Case Study: A Nanobody on the Helical Face of a VapC-Family Toxin

The target is a type II toxin-antitoxin system VapC family toxin from Spirosomataceae; the sequence shown may be one domain of it. Toxins of this family are typically ribonucleases held in check by a partner antitoxin.

Target sequence: MIYFDTDVLINYLIEQDSVKNQKAIQLYQEASKNGVFFCSLLCLQEAAFVLARLKVSANDIKTMVDGLMTSQTVNYDVVNYRRAIELARKIGFQNINDCIHTALAETHCKELYTFNQSDFKKIQKHTQLK

The binder is a nanobody of 125 residues, which meets the target mainly through its three CDR loops.

Starting binder sequence: EVQLVESGGGLVEAGGSLRLSCVASGLTLSDFSMAWFRQVPGQEREFVSHIRMSDDSTYYADSVKGRFTISRDNAKNAMYLQMNELKPDDTAVYYCAATLTLSSEFYGDRLYAFWGQGTQVTVSS

Predicted complex (target, then binder):
């Protein structure tokens, strides 16, 4: 499974940057055709909020997040949360959401896709993902 | 695993009708914007028709408007293209495609994440 972070999902759903949009479409297509696409309810929650701030209609947001859900889509649990806290203790609690994404990806996936490499470089030292 | 599978292509005389089907697995088709494209070998893919996610608004290329109708059946997880008054110029491989990308440029094949393998439509004179 491949964990798609919220930034990659937004770049697929909305064409704000044509280059990132085309890359996100390619990544989503390849992962979904191979049965390895993964996103969490945390990603969908964050995406819905960002899309609302970008003034995407409520009906479109609902359809988009429903369309990204799979039978593999899950929320984090207490085990994921405790792992995320250990990561955040090492890299800073200002990055807690990225730590939760990482903990979920460690549980369900082998890889994490992001367009924000600088934020994930700090976490990468403390995980075997990617 | 996501798959789109077209069917219903074949040989038909000019003026005839065909109904193409696209059945989806691994996705809920009603959550996606769906489109039909067609391609003649050696040419670029040409937009045919689009049905928009969320509100089912429909759009057609000028060359097929009034003759073709796009629709979907959410219970069967399927999309259809009803093609009436077929012309030899409608001869092509027809592809169904799906995306969640919201864009005013929905005529472009670059915006579609998923594609079927295609079904041949041949219209004889």
């Amino acid at each position: 499974m491949i964990y798609f972070d919220t930034d990659v999902l937004i770049n697929y759903l909305i064409e704000q940057d044509s280059v990132k949009n085309q890359k996100a479409i390619q990544l989503y297509q390849e992962a979904s055709k191979n049965g390895v696409f993964f996103c969490s309810l945390l990603c969908l929650q964050e995406a819905a909020f960002v899309l609302a701030r970008l003034k995407v209609s409520a009906n479109d947001i609902k359809t988009m997040v429903d369309g990204l859900m799979t039978s593999q889509t899950v929320n984090y649990d207490v085990v994921n949360y405790r792992r995320a806290i250990e990561l955040a203790r090492k890299i800073g609690f200002q990055n807690i959401n990225d730590c939760i994404h990482t903990a979920l990806a460690e549980t369900h996936c082998k890889e994490l896709y992001t367009f924000n490499q600088s934020d994930f470089k700090k976490i990468q030292k403390h995980t075997q993902l990617k | 695993e996501v798959q789109l599978v077209e069917s219903g292509g074949g040989l038909v005389e000019a003026g005839g009708s065909l109904r193409l089907s696209c059945v989806a697995s691994g996705l809920t088709l009603s959550d996606f914007s769906m489109a039909w494209f067609r391609q003649v070998p050696g040419q670029e893919r040409e937009f045919v028709s689009h049905i928009r996610m969320s509100d089912d608004s429909t759009y057609y290329a000028d060359s097929v408007k009034g003759r073709f109708t796009i629709s979907r059946d959410n219970a069967k997880n399927a999309m259809y293209l009803q093609m009436n008054e077929l012309k030899p110029d409608d001869t092509a491989v027809y592809y169904c495609a799906a995306t969640l990308t919201l864009s005013s440029e929905f005529y472009g094949d670059r915006l579609y994440a998923f594609w079927g393998q295609g079904t041949q439509v041949t219209v004889s004179s």

Residues are numbered sequentially along each chain, not by an antibody scheme. No laboratory measurement enters this study: the structures and the effects on binding are all computational predictions.

The modelled site is largely helical. One part of it runs from Y12 to N34 of the target and a second from N59 to L68, with the loop residues I14, E15, G35 and V56 close by. It mixes greasy surface (L13, M64, L68) with acidic residues (E15, D60, D66). In the starting model, the binder's CDR3 lies along Y12, L13, E15, Q22 and the helix around Y28, while CDR1 and CDR2 face the stretch from N59 to G67. The starting binder is the first parent, and each variant is compared with the parent of its moment.

The first variant carries L102I. L102, in CDR3, pairs with L13 of the target, backbone to backbone, and rests its side chain on M64. In terms of binding the target, L102I presumably makes the binder inferior to the parent. The backbone pairing survives and I102 reaches D60 as well as M64, so no contact is lost. Perhaps the branched side chain fits less well than leucine beside M64. The parent keeps L102.

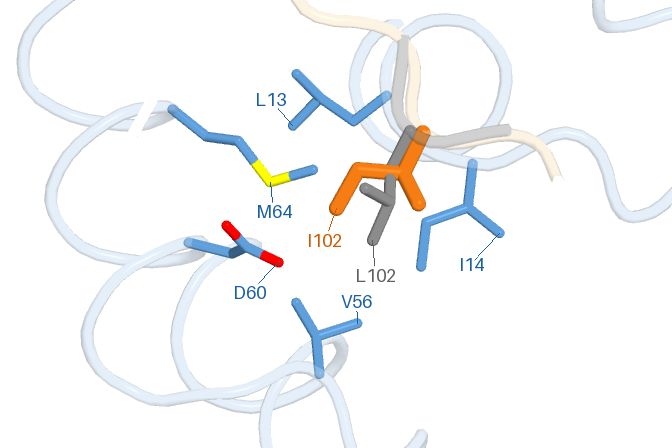
Close-up of L102I, with the old side chain in gray, the new one in orange and target residues L13, I14, V56, D60 and M64 in blue. Only one of the repeated predictions is pictured each time, with dashes for its possible hydrogen bonds; the text follows the consensus of the predictions, so the two can differ.

The next variant carries R110N, also in CDR3. R110 forms a salt bridge with E15 of the target, lies against Q22, and hydrogen-bonds to Q22 through its own backbone. Once R110N is introduced, the binder is predicted to become a weaker one. N110 keeps both contacts with Q22 but is short and uncharged, and the salt bridge disappears. Losing that charge pairing is the likely cause. R110 stays.

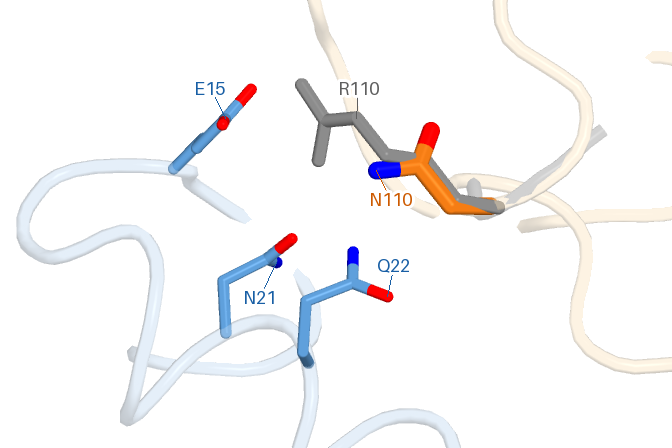
Close-up of R110N beside target residues E15, N21 and Q22.

Two replacements come together in the next variant, F32Y/S54G. F32, in CDR1, packs against G67 of the target. S54, in CDR2, touches N59 and hydrogen-bonds to D60. The pair is classified, by prediction, as affinity-enhancing. Y32 now hydrogen-bonds to Y28 and to the backbone of G67, while G54 gives up the bond to D60 and makes one to N59 through its backbone. The tyrosine hydroxyl may well help, but the two changes are never separated, so neither can claim the gain. Both are carried forward, and the parent now has Y32 and G54.

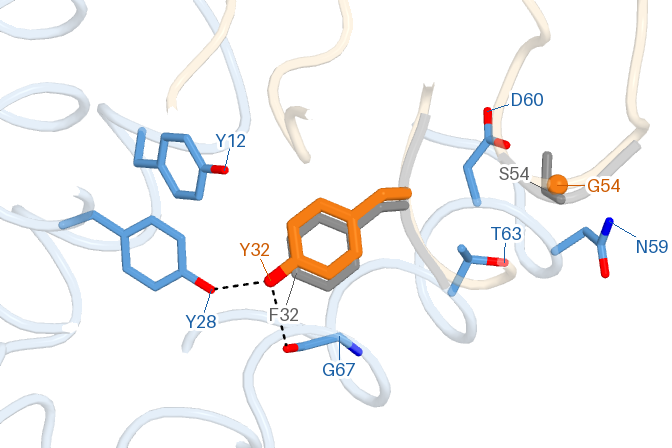
Close-up of F32Y/S54G with target residues Y12, Y28, N59, D60, T63 and G67.

The next variant replaces a central CDR3 residue, L100W. L100 lies among Y12, L13, G67 and L68 of the target, and its backbone hydrogen-bonds to Y12. In terms of binding the target, L100W presumably makes the binder far inferior to the parent. The model no longer places the binder with any confidence, so there are no new contacts to read. The indole is much bulkier than leucine and may simply not fit among these four residues. L100 is retained.

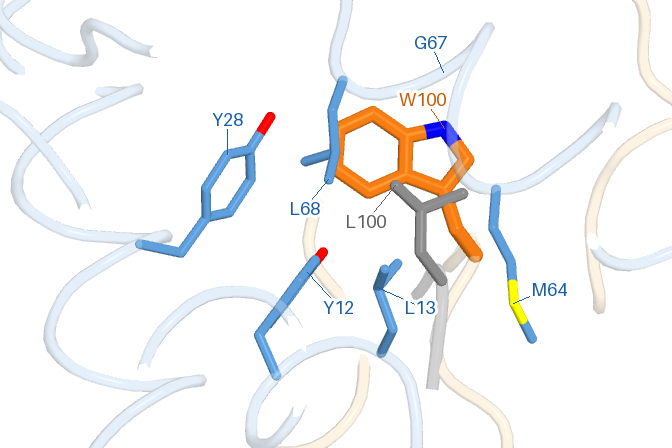
Close-up of L100W with target residues Y12, L13, Y28, M64, G67 and L68.

L102M returns to the position facing M64, where L102 still pairs with the backbone of L13. Once L102M is introduced, the binder is expected to become a weaker one. M102 preserves the pairing and touches I14 and V56 in addition to M64. More contacts do not bring a better prediction here; one possibility is that the flexible methionine pays a cost in being held still. L102 remains in the parent.

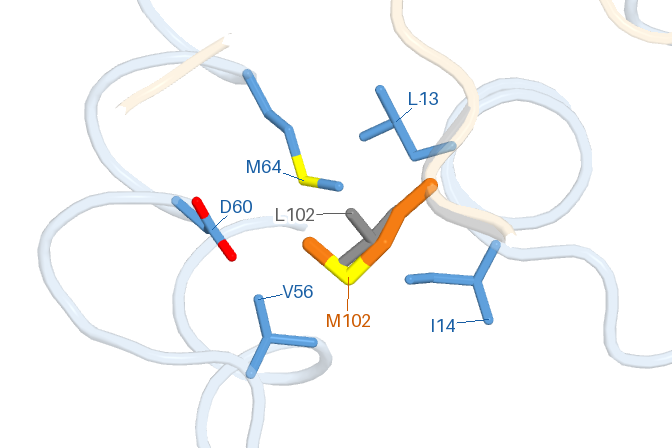
Close-up of L102M with target residues L13, I14, V56, D60 and M64.

The same exchange is then made two residues earlier, as L100M, at the leucine set among Y12, L13, G67 and L68. The variant is classified as affinity-reducing, again by prediction. M100 reproduces every contact of L100, including the backbone bond to Y12. Elsewhere, the binder's D31 moves out of reach of D66, A113 loses its touch on Y12, and L102 gains one on D60. These small shifts do not clearly explain the result. L100 stays.

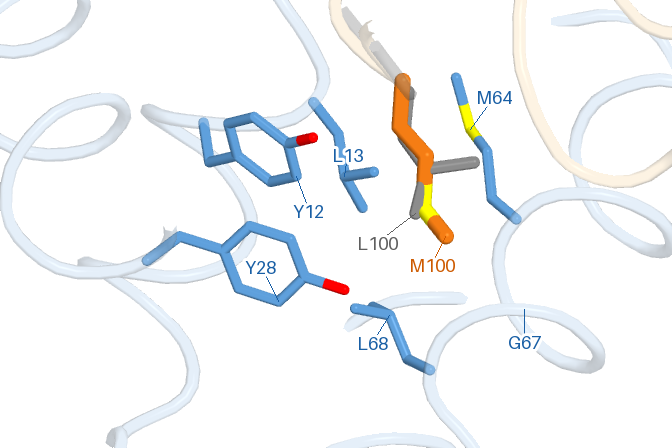
Close-up of L100M with target residues Y12, L13, Y28, M64, G67 and L68.

L102W puts a large aromatic ring where L102 rests on M64. In terms of binding the target, L102W presumably makes the binder far inferior to the parent. W102 itself keeps both the pairing with L13 and the contact with M64. The losses lie elsewhere: the salt bridge from R52 to D60 and the backbone bond from G54 to N59 are both gone. The bulk of tryptophan probably shifts the binder enough to break them. L102 is kept.

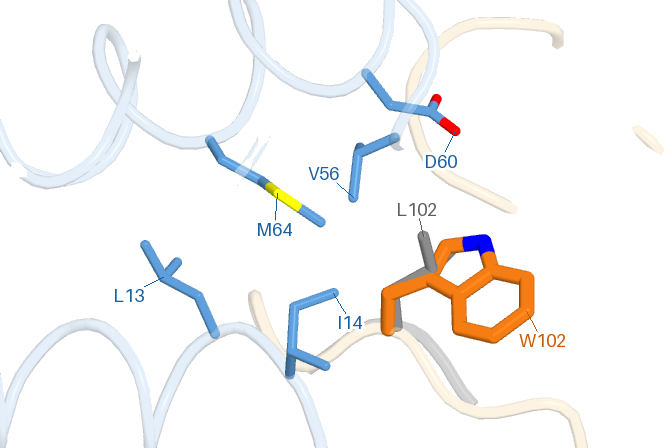
Close-up of L102W with target residues L13, I14, V56, D60 and M64.

The next variant adds a single hydroxyl, F114Y, near the end of CDR3. F114 spreads over Y28, Q29, S32 and K33 of the target. Once F114Y is introduced, the binder is predicted to become a much weaker one. Y114 gains hydrogen bonds to Y28 and S32, yet it no longer packs against Q29 or K33. The new bonds evidently do not compensate in the prediction, perhaps because the polar group disturbs a contact that suits a plain ring. F114 remains.

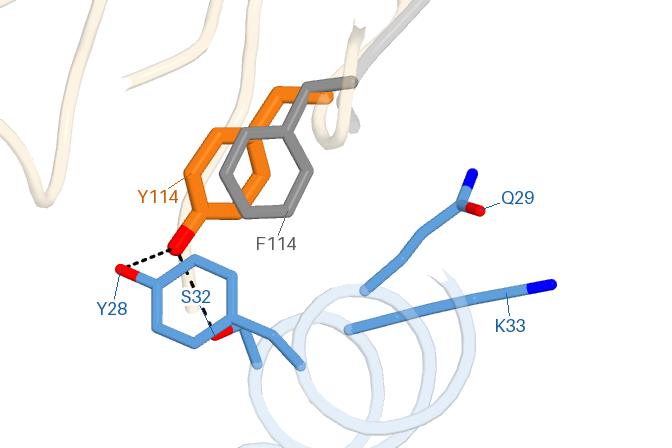
Close-up of F114Y with target residues Y28, Q29, S32 and K33.

R52N concerns CDR2, where R52 forms a salt bridge with D60 of the target. The variant is classified as strongly affinity-reducing, on the computed evidence. N52 is left with only a marginal contact to D60, and the neighboring G54 loses its backbone bond to N59. An uncharged, shorter side chain cannot replace the arginine's attraction to an acid, which is the likeliest reason. R52 stays in the parent.

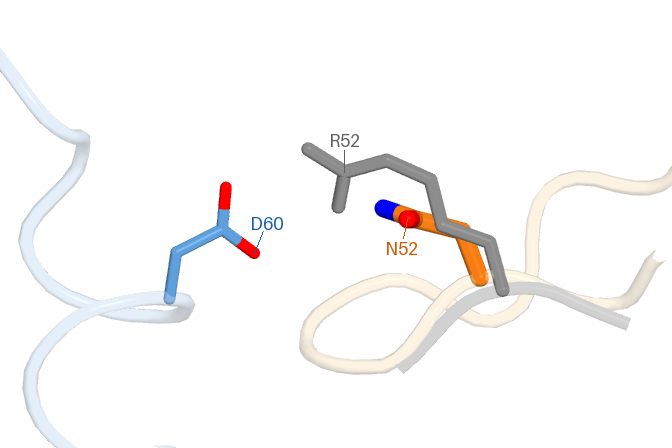
Close-up of R52N beside target residue D60.

The adjacent residue is the subject of M53H. M53 packs against T63 of the target. In terms of binding the target, M53H presumably makes the binder far inferior to the parent. H53 still meets T63 and adds a contact with D60, but the backbone bond from G54 to N59 is lost. Histidine is more polar and less flexible than methionine, and may sit less comfortably here. M53 is retained.

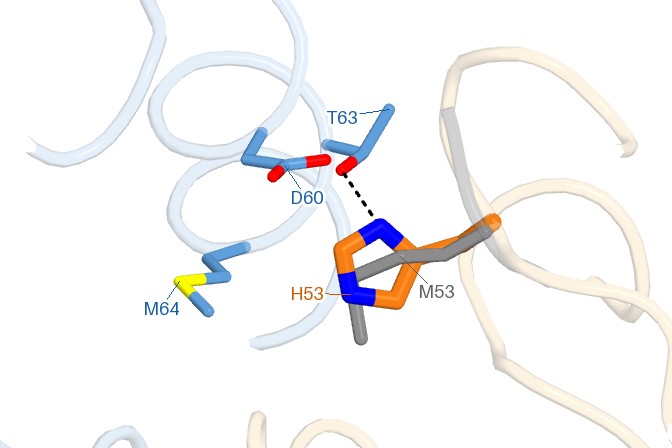
Close-up of M53H with target residues D60, T63 and M64.

Two CDR1 residues change together in D31F/Y32N. D31 packs against D66 and G67, its negative charge close to that of D66, while Y32 holds its hydrogen bonds to Y28 and the backbone of G67. Once D31F/Y32N is introduced, the binder is expected to become a much weaker one. F31 makes only slight contact with T63, and N32 packs there instead of bonding to Y28 and G67. The binder's M53, G54 and R110 also lose contacts with T63, N59 and Q22. Losing the tyrosine's bonds may contribute, but the pair cannot be divided. The parent keeps D31 and Y32.

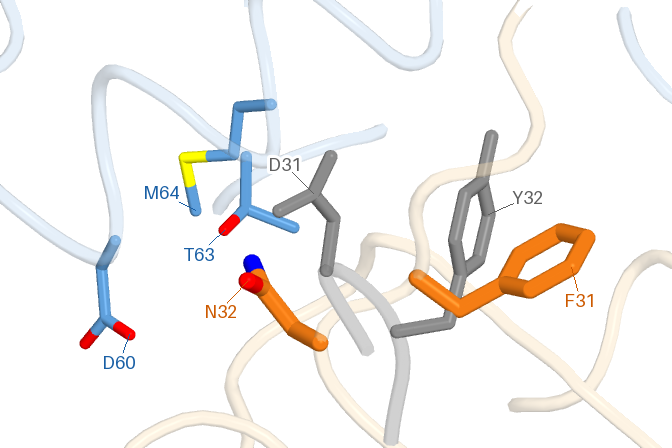
Close-up of D31F/Y32N, the old binder laid onto the new pose, with target residues D60, T63 and M64.

Another pair, L100I/L102Y, alters both CDR3 leucines: L100 among Y12, L13, G67 and L68, and L102 against M64. The variant is classified, by prediction, as strongly affinity-reducing. Its placement on the target becomes uncertain, so no contacts can be assigned to I100 or Y102. A change of shape at one leucine and a larger, more polar ring at the other could each disturb the fit, and their shares are unknown. Both leucines stay.

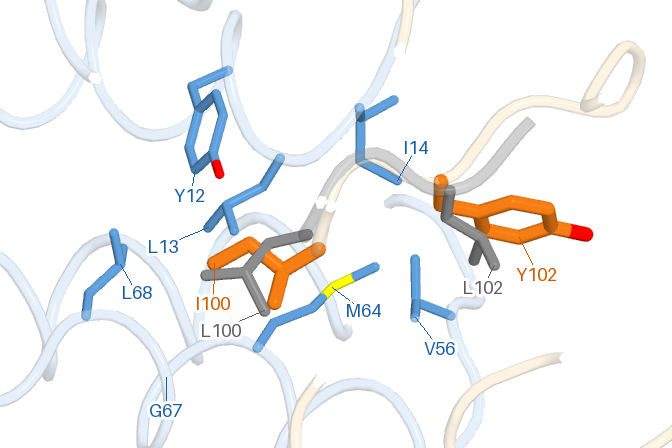
Close-up of L100I/L102Y with target residues Y12, L13, I14, V56, M64, G67 and L68.

Between those leucines sits T101, whose side chain hydrogen-bonds to the backbone of Y12. The variant is T101Q. In terms of binding the target, T101Q presumably makes the binder far inferior to the parent. No reliable pose emerges for it. Glutamine can also form hydrogen bonds, but it is longer, and may not fit where the compact threonine does. T101 is kept.

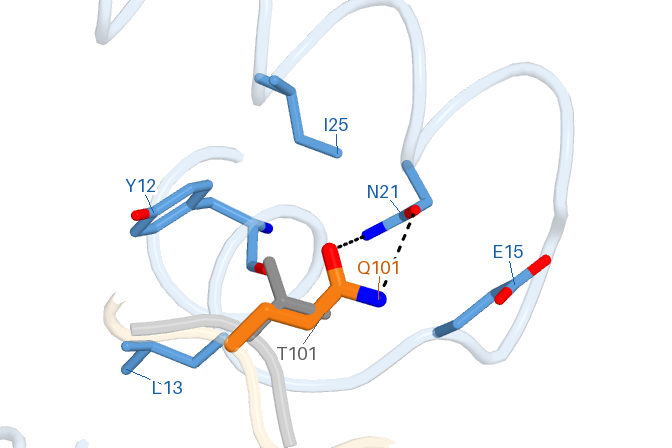
Close-up of T101Q with target residues Y12, L13, E15, N21 and I25.

R110Q revisits the arginine that bridges to E15 and contacts Q22. Once R110Q is introduced, the binder is predicted to become a weaker one. Q110 retains the backbone bond to Q22 and the packing there, but not the salt bridge. Glutamine is longer than the asparagine tried earlier, yet equally uncharged, which suggests that the positive charge matters more than reach alone. R110 remains.

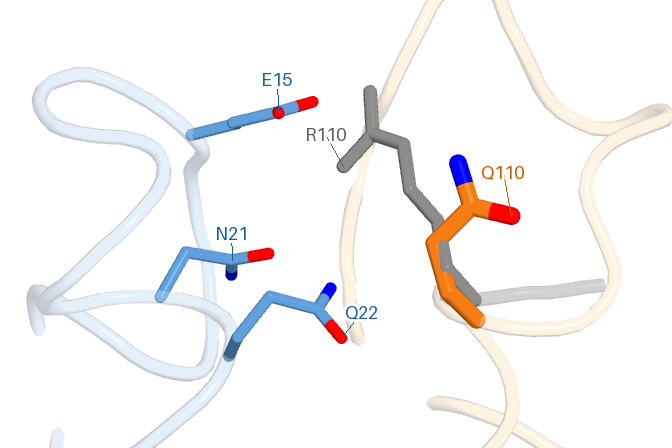
Close-up of R110Q beside target residues E15, N21 and Q22.

T99Y moves to the start of the CDR3 contact region, where T99 only grazes Y12 of the target. The variant is classified as strongly affinity-reducing, by prediction. The modelled complex loses its definition, and no contact can be given for Y99. So slight an original contact does not account for so large an effect. T99 stays.

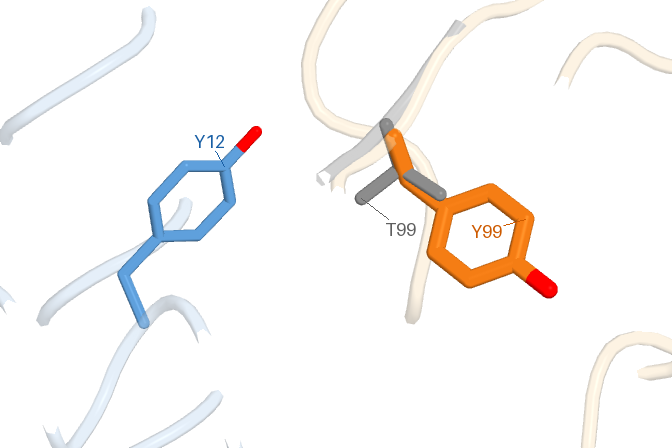
Close-up of T99Y, the variant laid onto the earlier design's pose, with target residue Y12.

T99A makes the opposite change in size, trimming the same threonine beside Y12. In terms of binding the target, T99A presumably makes the binder far inferior to the parent. Here too the model finds no dependable pose. Since a larger and a smaller residue both do badly, T99 may matter for the shape of CDR3 rather than for direct contact, though the contacts cannot confirm it. T99 is retained.

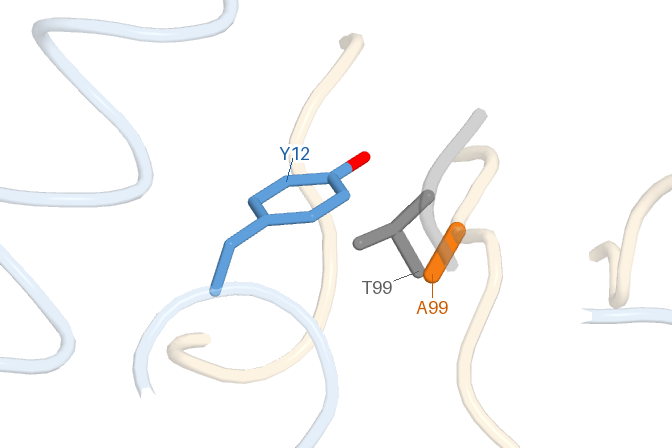
Close-up of T99A beside target residue Y12.

The next variant carries L111H. L111, in CDR3, lies loosely near E15, N21, Q22 and I25 of the target. Once L111H is introduced, the binder is predicted to become a tighter one. H111 hydrogen-bonds to E15, the acid already bridged by R110. A polar side chain that can bond to an acid plausibly serves better here than a loosely placed greasy one. The replacement is carried forward, and the parent now has Y32, G54 and H111.

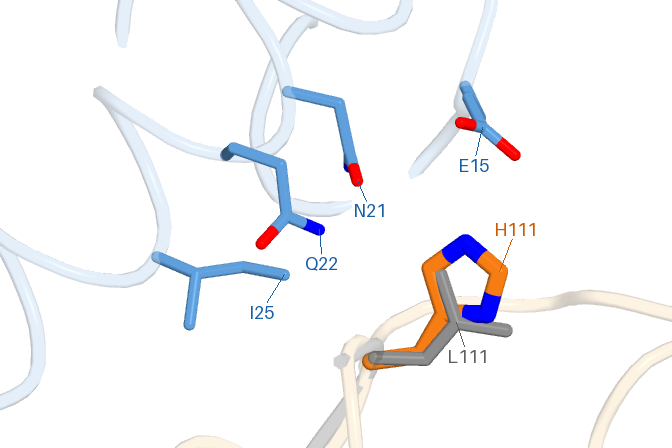
Close-up of L111H with target residues E15, N21, Q22 and I25.

D31N returns to CDR1, this time with Y32 untouched. D31 packs against D66 and G67, with its negative charge near that of D66. The variant is classified, by prediction, as affinity-enhancing. N31 keeps both packing contacts and is almost the same size as aspartate, but carries no charge. Relief of the repulsion from D66 is the natural explanation. This replacement is also carried forward.

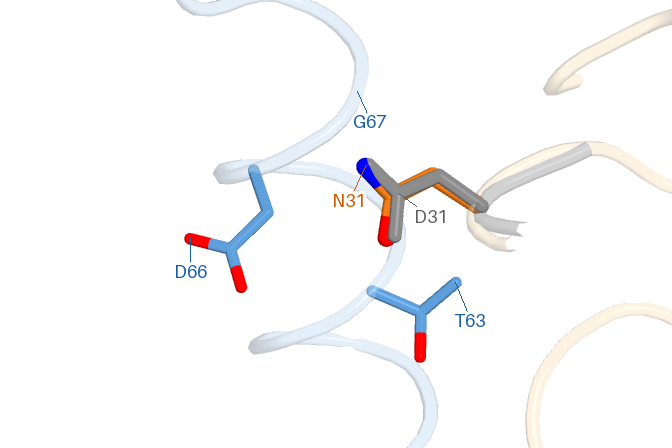
Close-up of D31N with target residues T63, D66 and G67.

This last variant is the best of the series. It combines F32Y, S54G, L111H and D31N, and is predicted to bind far better than the starting binder.

Final binder sequence: EVQLVESGGGLVEAGGSLRLSCVASGLTLSNYSMAWFRQVPGQEREFVSHIRMGDDSTYYADSVKGRFTISRDNAKNAMYLQMNELKPDDTAVYYCAATLTLSSEFYGDRHYAFWGQGTQVTVSS

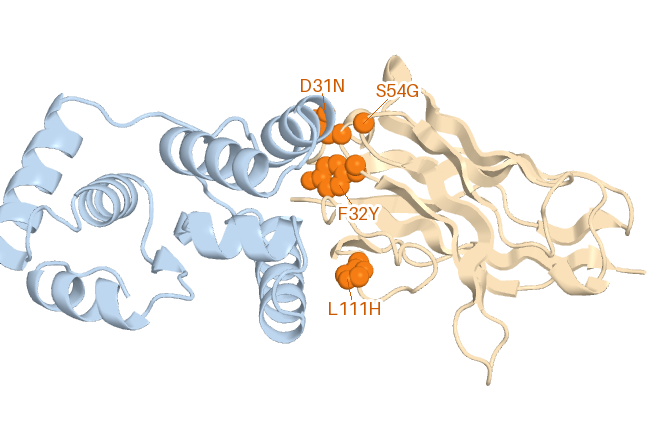
The whole final complex, with the target in pale blue, the binder in pale orange and the side chains that differ from the start as orange spheres.

What this target wants, so far as the predictions show, is a binder that answers its acids and fits its greasy surface closely. Arginine is favored at 52, facing D60, and at 110, facing E15; uncharged replacements are predicted to weaken binding at both. Histidine at 111 adds a hydrogen bond to E15. Near D66, position 31 favors neutral asparagine over aspartate, whose charge is best avoided there. E105 of the binder still lies close to E15 with like charge, a point left untested.

In CDR3, leucine is favored at 100 and 102. Methionine is predicted to be worse at either position and tryptophan much worse, even where contacts are kept or gained. Isoleucine is worse at 102, while at 100 it is seen only alongside L102Y. Threonine is favored at 99 and 101, phenylalanine without a hydroxyl at 114, and methionine rather than histidine at 53. Tyrosine at 32 and glycine at 54 are favored as a pair, their separate merits unresolved. The broader lesson is to look beyond the count of contacts: several variants gain some and are still predicted to bind less well.